# Reading an antibody interface on AP endonuclease

The starting design was an antibody Fv set against a mostly helical face of AP endonuclease.

Target: MKINGVELPDLDVLDLEVAEKFEKSLQNINNLKDRSKDMGLSENIRILCTAVFELFNTMFGEGTDRKIFGDKVNLLTCVTALEELVTQMSSRKNELEEKMKKYSPNRATRRNSK

Starting design: VH: QVQLQESGPGLVKPSETLSLTCTVSGGSISSGGYAWGWIRQPPGKGLEWIGSILPGLLTYYNPSLKSRVTISVDTSKNQFSLKMNSMTAADTAVYYCAREIRERVEGEGPSLLVYFDYWGQGTLVTVSS VL: QSALTQPPSVSGAPGQRVAISCTGSSANIGGYGFVHWYQQLPRTAPKLLIYGNDKRPSGVPDRFSGSQSGTSASLVITGLQPEDEADYFCQSLDGIFFDIVFGTGTKVTVL

Predicted starting complex, target first:
Amino acid sequence: MKINGVELPDLDVLDLEVAEKFEKSLQNINNLKDRSKDMGLSENIRILCTAVFELFNTMFGEGTDRKIFGDKVNLLTCVTALEELVTQMSSRKNELEEKMKKYSPNRATRRNSK
Amino acid sequence: QVQLQESGPGLVKPSETLSLTCTVSGGSISSGGYAWGWIRQPPGKGLEWIGSILPGLLTYYNPSLKSRVTISVDTSKNQFSLKMNSMTAADTAVYYCAREIRERVEGEGPSLLVYFDYWGQGTLVTVSS
Amino acid sequence: QSALTQPPSVSGAPGQRVAISCTGSSANIGGYGFVHWYQQLPRTAPKLLIYGNDKRPSGVPDRFSGSQSGTSASLVITGLQPEDEADYFCQSLDGIFFDIVFGTGTKVTVL
Repeated sequence: MKINGVELPDLDVLDLEVAEKFEKSLQNINNLKDRSKDMGLSENIRILCTAVFELFNTMFGEGTDRKIFGDKVNLLTCVTALEELVTQMSSRKNELEEKMKKYSPNRATRRNSK
Repeated sequence: QVQLQESGPGLVKPSETLSLTCTVSGGSISSGGYAWGWIRQPPGKGLEWIGSILPGLLTYYNPSLKSRVTISVDTSKNQFSLKMNSMTAADTAVYYCAREIRERVEGEGPSLLVYFDYWGQGTLVTVSS
Repeated sequence: QSALTQPPSVSGAPGQRVAISCTGSSANIGGYGFVHWYQQLPRTAPKLLIYGNDKRPSGVPDRFSGSQSGTSASLVITGLQPEDEADYFCQSLDGIFFDIVFGTGTKVTVL
């Protein structure tokens, strides 16, 4: 998969460990957005970007944040990279669910033979 | 083309929970990197963003409403939903669902476009006193 | 108070030019640099009119144009027509958490 112009390995979205890591990391980021109104600009950037770095390292292995972001700590870059990952994870899950749906064999086979 | 349709009760009692569903047709809710938003408009007044969801459960909420709002997605039904707790007369409004474009723009300075390209017809929700 | 301020109303005769201002701050229009516009005909849903400051979706006539400079934006309607009588809302991102904010709205009356 491609995140911020960087090629990364595909994730198995049906693997329990992968799903749990992603959901926990994403919930942490959603919770961090709740507290941020009372903090200064630089602290908000640091906290949210660090959580995004940790998410990518958790999902793809240590050092992945450096591959994607280099030395930059930029809130917009971090948020858009996270949105790309979320979108690709969701699209992959939807694709697999569509393949697993039960249709009439004759009707489904005829439509899918293209 | 993509079409959106709100459904749910038109009347809610004070202190109760509003539950609305938006059904998406003519496209998949989880394809193409779209977010999905809820916007409301009190009668005779302006538009207020409630919140948005990117499928995969990344949520954005209006901070003034955040404590009362939950947005969720059911990809199997091609739907997304709004729940709003503790309704009051001030929450009487037309509620819209909309498809939200989130597009990174290359270059210097601001790099994110966020706007709503397709809207539902809206549903009036009245909170009876 | 809305972070984006518009005049409550503007009016013009058919064929005239009207302009609608959208005034924000460095926290929204000035910081993000992009404004979008919606047209809301009476008792209908809003419809995207202009996105990315100056881009028209397919089906929007070229008499509608937008611009952005500094902390403000403008929607211009040339050759005003009776069907342009509607409410118009600008929209931007606001703050560092990408909140979505709409302008206060402008009613356009065709005389």

Numbering runs sequentially along each chain, and residues without a heavy-chain or light-chain label belong to the target. All structures and binding outcomes came from computation, not measurement.

Heavy-chain CDR-H2 lay across Leu26, Leu82 and Val86, while heavy-chain Tyr60 and Arg102 met Glu83 with a hydrogen bond and a salt bridge, respectively. Light-chain CDR-L3 covered a hydrophobic patch including Leu41, Leu75, Leu76 and Val79.

## Candidate 1

By the model's reckoning, mutating heavy-chain tyrosine 60 to lysine gave a far weaker binder than the start. The tyrosine had hydrogen-bonded to Glu83, and the variant could not be placed reliably. Lysine complements glutamate in charge, but apparently could not replace the rigid ring and its hydroxyl.

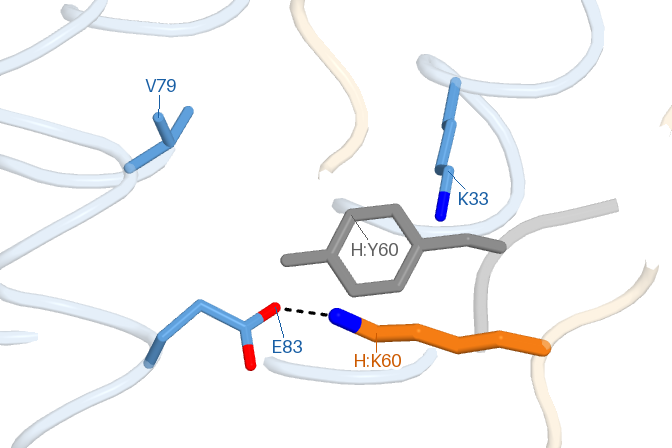
Heavy-chain tyrosine 60 to lysine near Lys33, Val79 and Glu83, with the old side chain gray, the new one orange and target residues blue. Each close-up shows one of several predicted models, with close polar atoms joined by dashes; the discussion ignores those that don't recur across predictions.

## Candidate 2

Following heavy-chain proline 55 to glutamine, predicted binding was enhanced. Proline had only grazed Val86 and Ser90, whereas glutamine rested against both and Thr87. Its longer, polar-tipped side chain probably suited this partly polar surface. Heavy-chain Leu57 also gained contact with Leu26 and Val86. This became the working design.

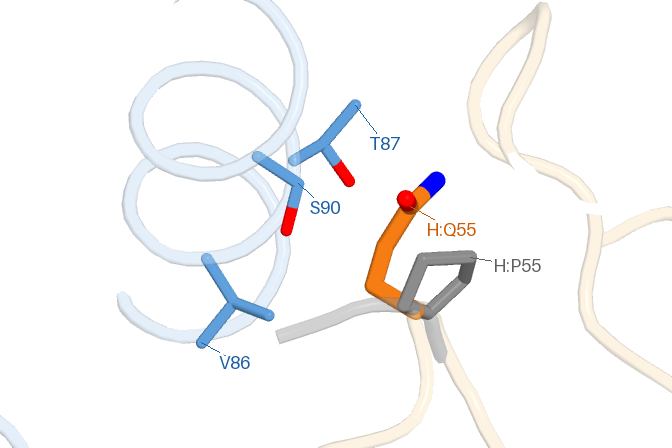
Heavy-chain proline 55 to glutamine beside Val86, Thr87 and Ser90.

## Candidate 3

With light-chain isoleucine 96 to valine, the modelled grip was about the same, and the working design stayed. The shorter branch kept Leu41 but lost Asn44, suggesting that packing against the latter contributed little.

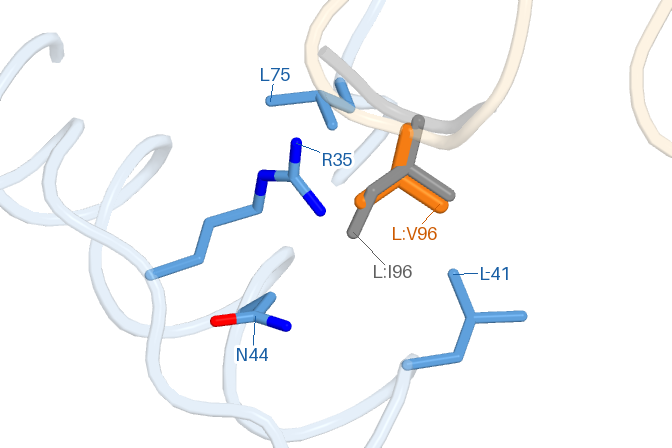
Light-chain isoleucine 96 to valine near Leu41 and Asn44.

## Candidate 4

Heavy-chain glutamine 55 to isoleucine, glycine 56 to asparagine and leucine 112 to tyrosine, with light-chain leucine 93 to phenylalanine, gave a weaker predicted binder. Heavy-chain Ile55 lost Thr87, while heavy-chain Tyr112 settled against Leu76 and Thr80 and hydrogen-bonded to Glu83. The other two positions made no lasting contact. No single mutation could be blamed, and all were dropped.

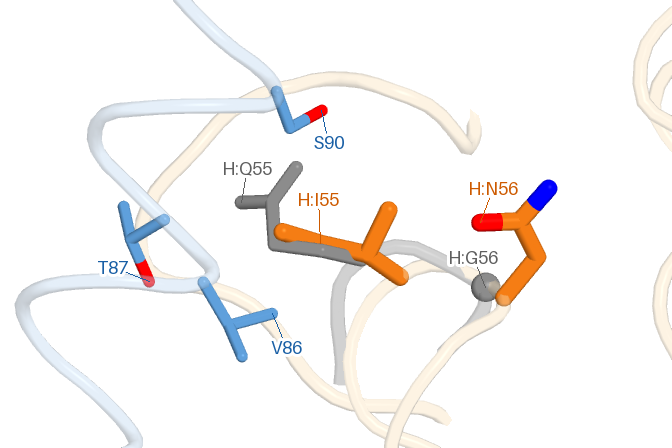
Heavy-chain glutamine 55 to isoleucine and glycine 56 to asparagine, with Val86, Thr87 and Ser90.

## Candidate 5

Following heavy-chain tyrosine 60 to tryptophan, computed binding was reduced. The larger ring leaned on Glu83 without the hydrogen bond, and heavy-chain Arg104 lost its packing against Thr80. Tyrosine stayed: alongside the lysine result, this suggested a need for both ring and well-placed hydroxyl.

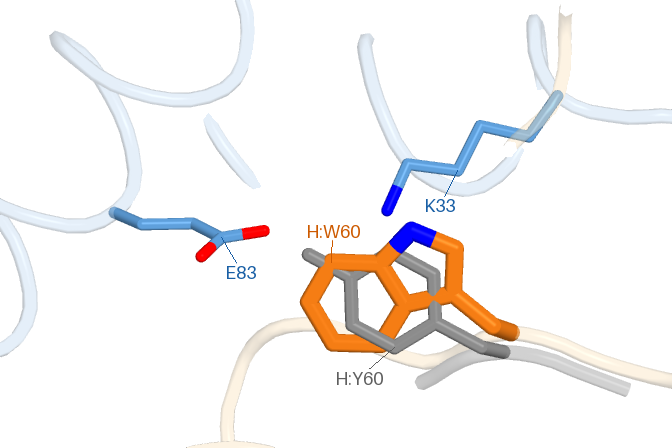
Heavy-chain tyrosine 60 to tryptophan beside Lys33 and Glu83.

## Candidate 6

With heavy-chain leucine 58 to proline, arginine 104 to phenylalanine, proline 110 to arginine and leucine 112 to isoleucine, the predicted grip was far worse. The binder shifted. Heavy-chain Pro58 kept Leu26 but lost Leu82, Glu83 and Val86, and heavy-chain Phe104 traded hydrogen bonds to Asn4 and Thr80 for broader packing. Heavy-chain Arg110 left Leu76 and formed a salt bridge with Glu84, while heavy-chain Ile112 only brushed Glu83. Disrupted CDR-H2 packing plausibly outweighed the gains, and nothing was kept.

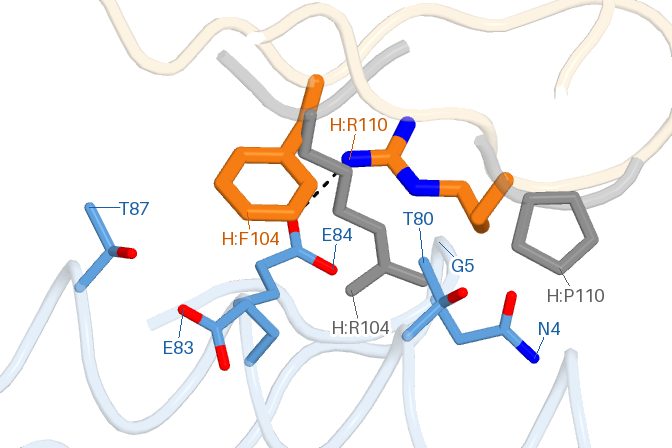
Heavy-chain arginine 104 to phenylalanine and proline 110 to arginine near Asn4, Thr80 and Glu84, with the old binder overlaid on the new pose.

## Candidate 7

The model rated heavy-chain serine 30 to tyrosine about as good a binder as the working design, which stayed. A backbone hydrogen bond to Asn94 disappeared and the ring found no stable partner, so this contact looked dispensable, though heavy-chain Leu57 reaching Phe22 may have compensated.

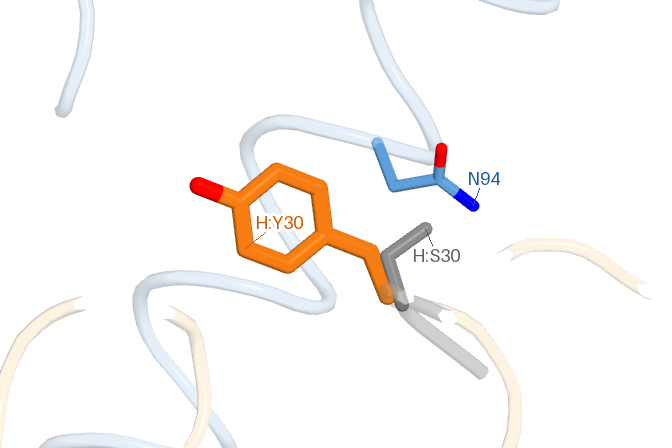
Heavy-chain serine 30 to tyrosine near Asn94.

## Candidate 8

Following heavy-chain serine 30 to threonine and leucine 58 to lysine, predicted binding fell sharply. The pose moved, and the threonine touched Asn94 and hydrogen-bonded to Glu98. The lysine formed a salt bridge with Glu83 but abandoned Leu26 and Leu82. Putting charge into a hydrophobic site was the likelier cause, though it was not tested alone. Both mutations were discarded.

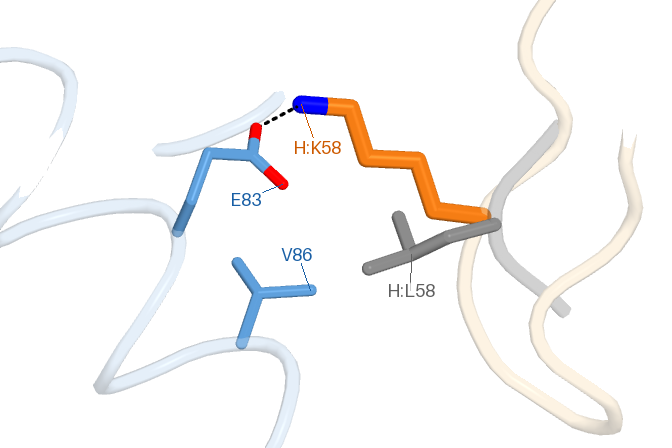
Heavy-chain leucine 58 to lysine near Glu83 and Val86, with the old binder overlaid on the new pose.

## Candidate 9

With heavy-chain phenylalanine 116 to leucine, plus light-chain glycine 95 to leucine, isoleucine 96 to glycine and phenylalanine 98 to leucine, the modelled grip was better. Light-chain Leu95 newly covered Leu76, while light-chain Leu98 kept Val79 but released Leu75 and Leu76. Light-chain Gly96 exchanged packing for a backbone hydrogen bond to Asn44, and heavy-chain position 116 remained out of contact. Redistributing the loop's bulk may have improved its fit. All four entered the working design.

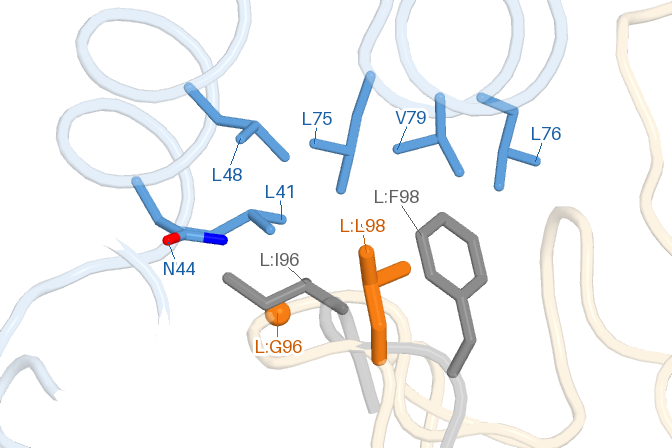
Light-chain phenylalanine 98 to leucine and isoleucine 96 to glycine, with Leu41, Asn44, Leu76 and Val79.

## Candidate 10

Heavy-chain threonine 59 to isoleucine and tyrosine 60 to isoleucine, with light-chain tyrosine 32 to phenylalanine and leucine 98 to tyrosine, gave a far weaker predicted binder. The two isoleucines lost hydrogen bonds to Asn30 and Glu83, respectively, while light-chain Phe32 retained Leu76. Light-chain Tyr98 made its own hydrogen bond to Glu83, which apparently could not make up for the CDR-H2 losses. The set was dropped.

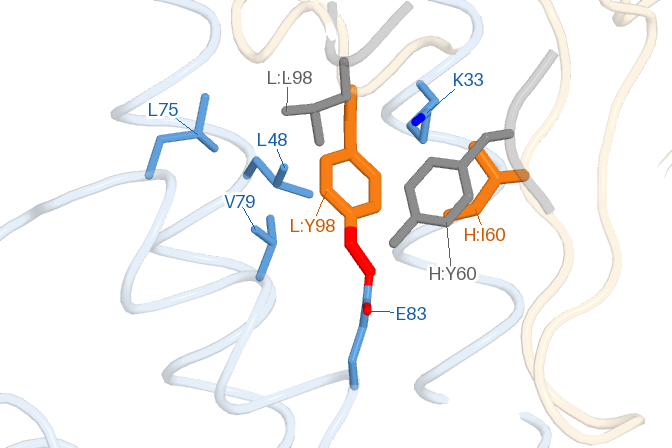
Light-chain leucine 98 to tyrosine and heavy-chain tyrosine 60 to isoleucine, near Lys33, Val79 and Glu83.

## Candidate 11

Following heavy-chain glutamate 103 to glutamine and glycine 109 to proline, computed binding was enhanced. The glutamine, like the glutamate, made no sustained contact, but the proline newly reached Asn74. Heavy-chain Pro110 gained Thr77, and heavy-chain Arg104 hydrogen-bonded to Thr80. Proline may have stiffened CDR-H3 in a useful shape. Both mutations joined the working design.

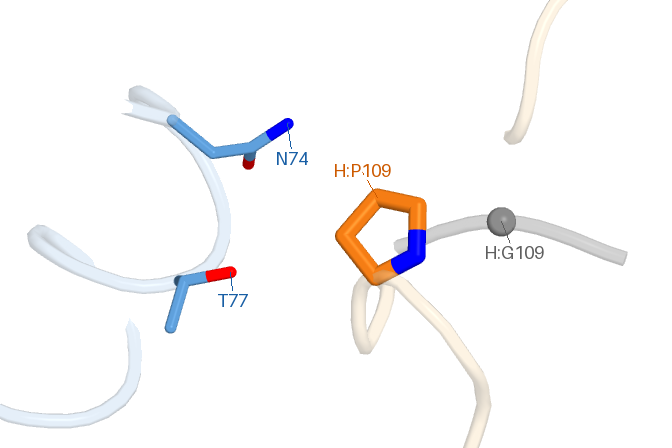
Heavy-chain glycine 109 to proline beside Asn74 and Thr77.

## Candidate 12

With heavy-chain leucine 57 to methionine, arginine 102 to isoleucine, proline 110 to tyrosine and leucine 112 to valine, the predicted grip was far worse. The methionine added Phe22 and Ser90 but lost a backbone hydrogen bond to Asn30; the tyrosine added Asn74, and the valine loosened from Thr80. Isoleucine could not maintain the Glu83 salt bridge, and heavy-chain Tyr60 also lost its bond there. Depriving that carboxylate of both partners probably hurt. None was kept.

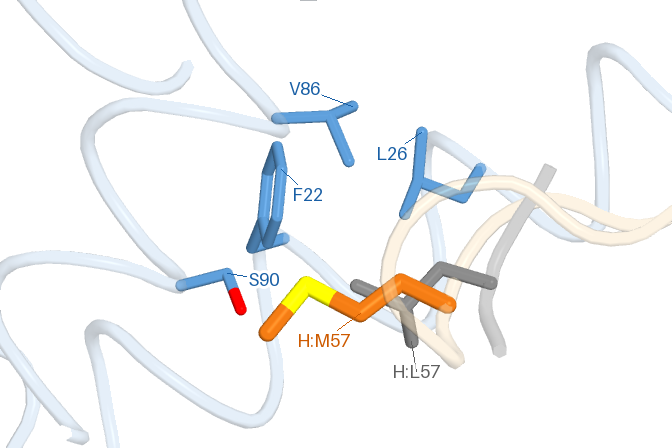
Heavy-chain leucine 57 to methionine among Phe22, Leu26, Val86 and Ser90.

## Candidate 13

By the model's reckoning, heavy-chain leucine 58 to arginine, tyrosine 60 to arginine and serine 111 to proline, with light-chain tyrosine 32 to phenylalanine, made a far weaker binder. No dependable pose emerged. The arginines replaced side chains that had touched Leu82, Lys33 and Glu83, echoing the earlier lysines, although the mutations could not be separated. The working design stood.

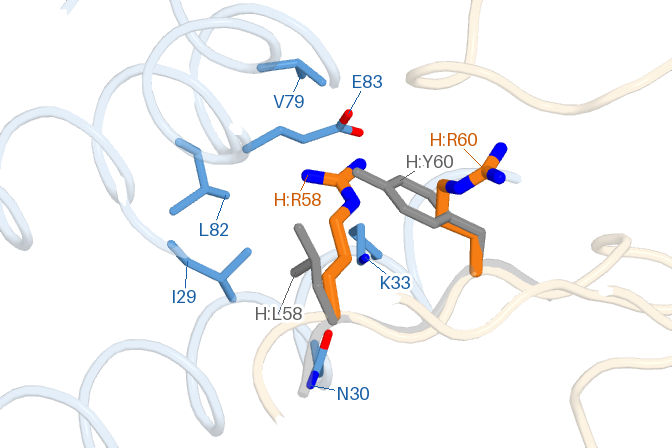
Heavy-chain leucine 58 and tyrosine 60 to arginine near Lys33, Leu82 and Glu83, with the variant overlaid on the earlier pose.

## Candidate 14

Following heavy-chain leucine 57 to tyrosine and leucine 112 to alanine, predicted binding was reduced. The tyrosine preserved the old contacts and added Phe22, but the alanine scarcely reached Thr80, and heavy-chain Arg104 lost its hydrogen bond there. Poorer coverage of Thr80 may have outweighed the added ring. Neither was retained.

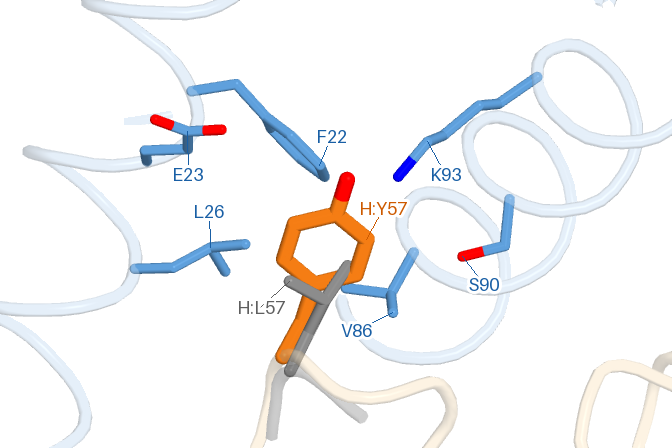
Heavy-chain leucine 57 to tyrosine near Phe22, Leu26 and Val86.

## Candidate 15

With heavy-chain glutamine 103 to glutamate, plus light-chain glycine 96 to valine, phenylalanine 97 to tyrosine and leucine 98 to phenylalanine, the modelled grip was about the same. Light-chain Val96 added Leu41, and light-chain Phe98 added Leu75 and Leu76. Light-chain Tyr97 left Leu41 and Asn44 for Lys37 and the Met39 backbone, while heavy-chain position 103 stayed out of contact. CDR-L3 seemed to tolerate several arrangements, and the working design stayed.

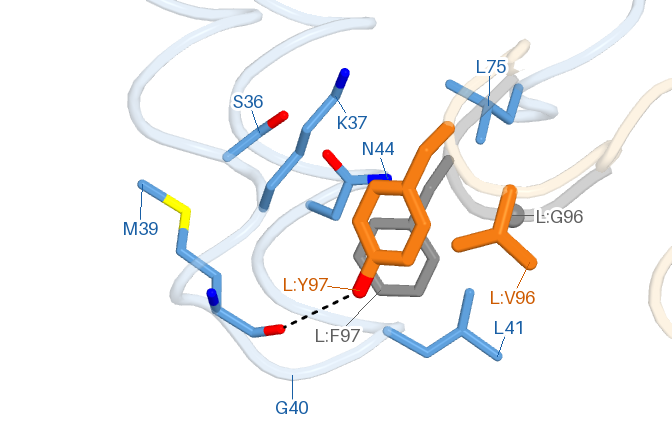
Light-chain phenylalanine 97 to tyrosine and glycine 96 to valine, near Lys37, Met39, Leu41 and Asn44.

## What the target wants

Candidate 11 was the best overall, predicted to bind far better than the start, with a confidently modelled interface. It carried heavy-chain Gln55, Gln103, Pro109 and Leu116, and light-chain Leu95, Gly96 and Leu98.

Final design: VH: QVQLQESGPGLVKPSETLSLTCTVSGGSISSGGYAWGWIRQPPGKGLEWIGSILQGLLTYYNPSLKSRVTISVDTSKNQFSLKMNSMTAADTAVYYCAREIRQRVEGEPPSLLVYLDYWGQGTLVTVSS VL: QSALTQPPSVSGAPGQRVAISCTGSSANIGGYGFVHWYQQLPRTAPKLLIYGNDKRPSGVPDRFSGSQSGTSASLVITGLQPEDEADYFCQSLDLGFLDIVFGTGTKVTVL

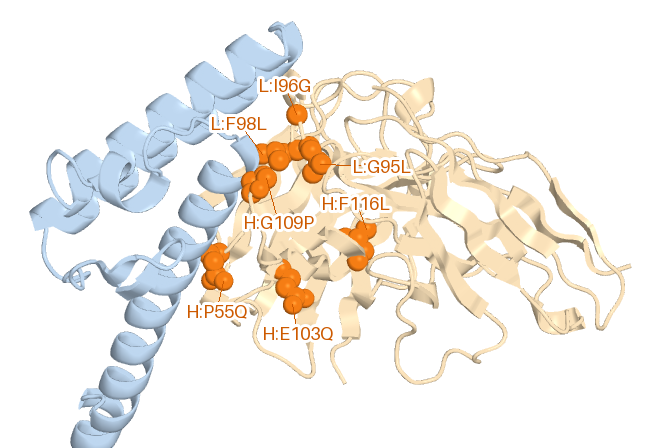
The final complex, with the target pale blue, the binder pale orange and side chains differing from the start as orange spheres.

The predictions favored meeting Glu83 with heavy-chain Tyr60 and Arg102, and spanning Val86, Thr87 and Ser90 with heavy-chain Gln55. Single mutations supported the tyrosine and glutamine directly; most other preferences rested on combinations.

Those combinations favored heavy-chain Leu57 and Leu58 against Leu26, Leu82 and Val86, with backbone hydrogen bonds to Asn30. They also favored heavy-chain Pro109 beside Asn74, heavy-chain Arg104 and Leu112 at Thr80, and hydrophobic light-chain side chains over Leu41, Leu76 and Val79, where the exact arrangement mattered less.

They argued against replacing heavy-chain Tyr60, putting charge or proline at heavy-chain position 58, and trading established CDR-H2 packing for a new salt bridge.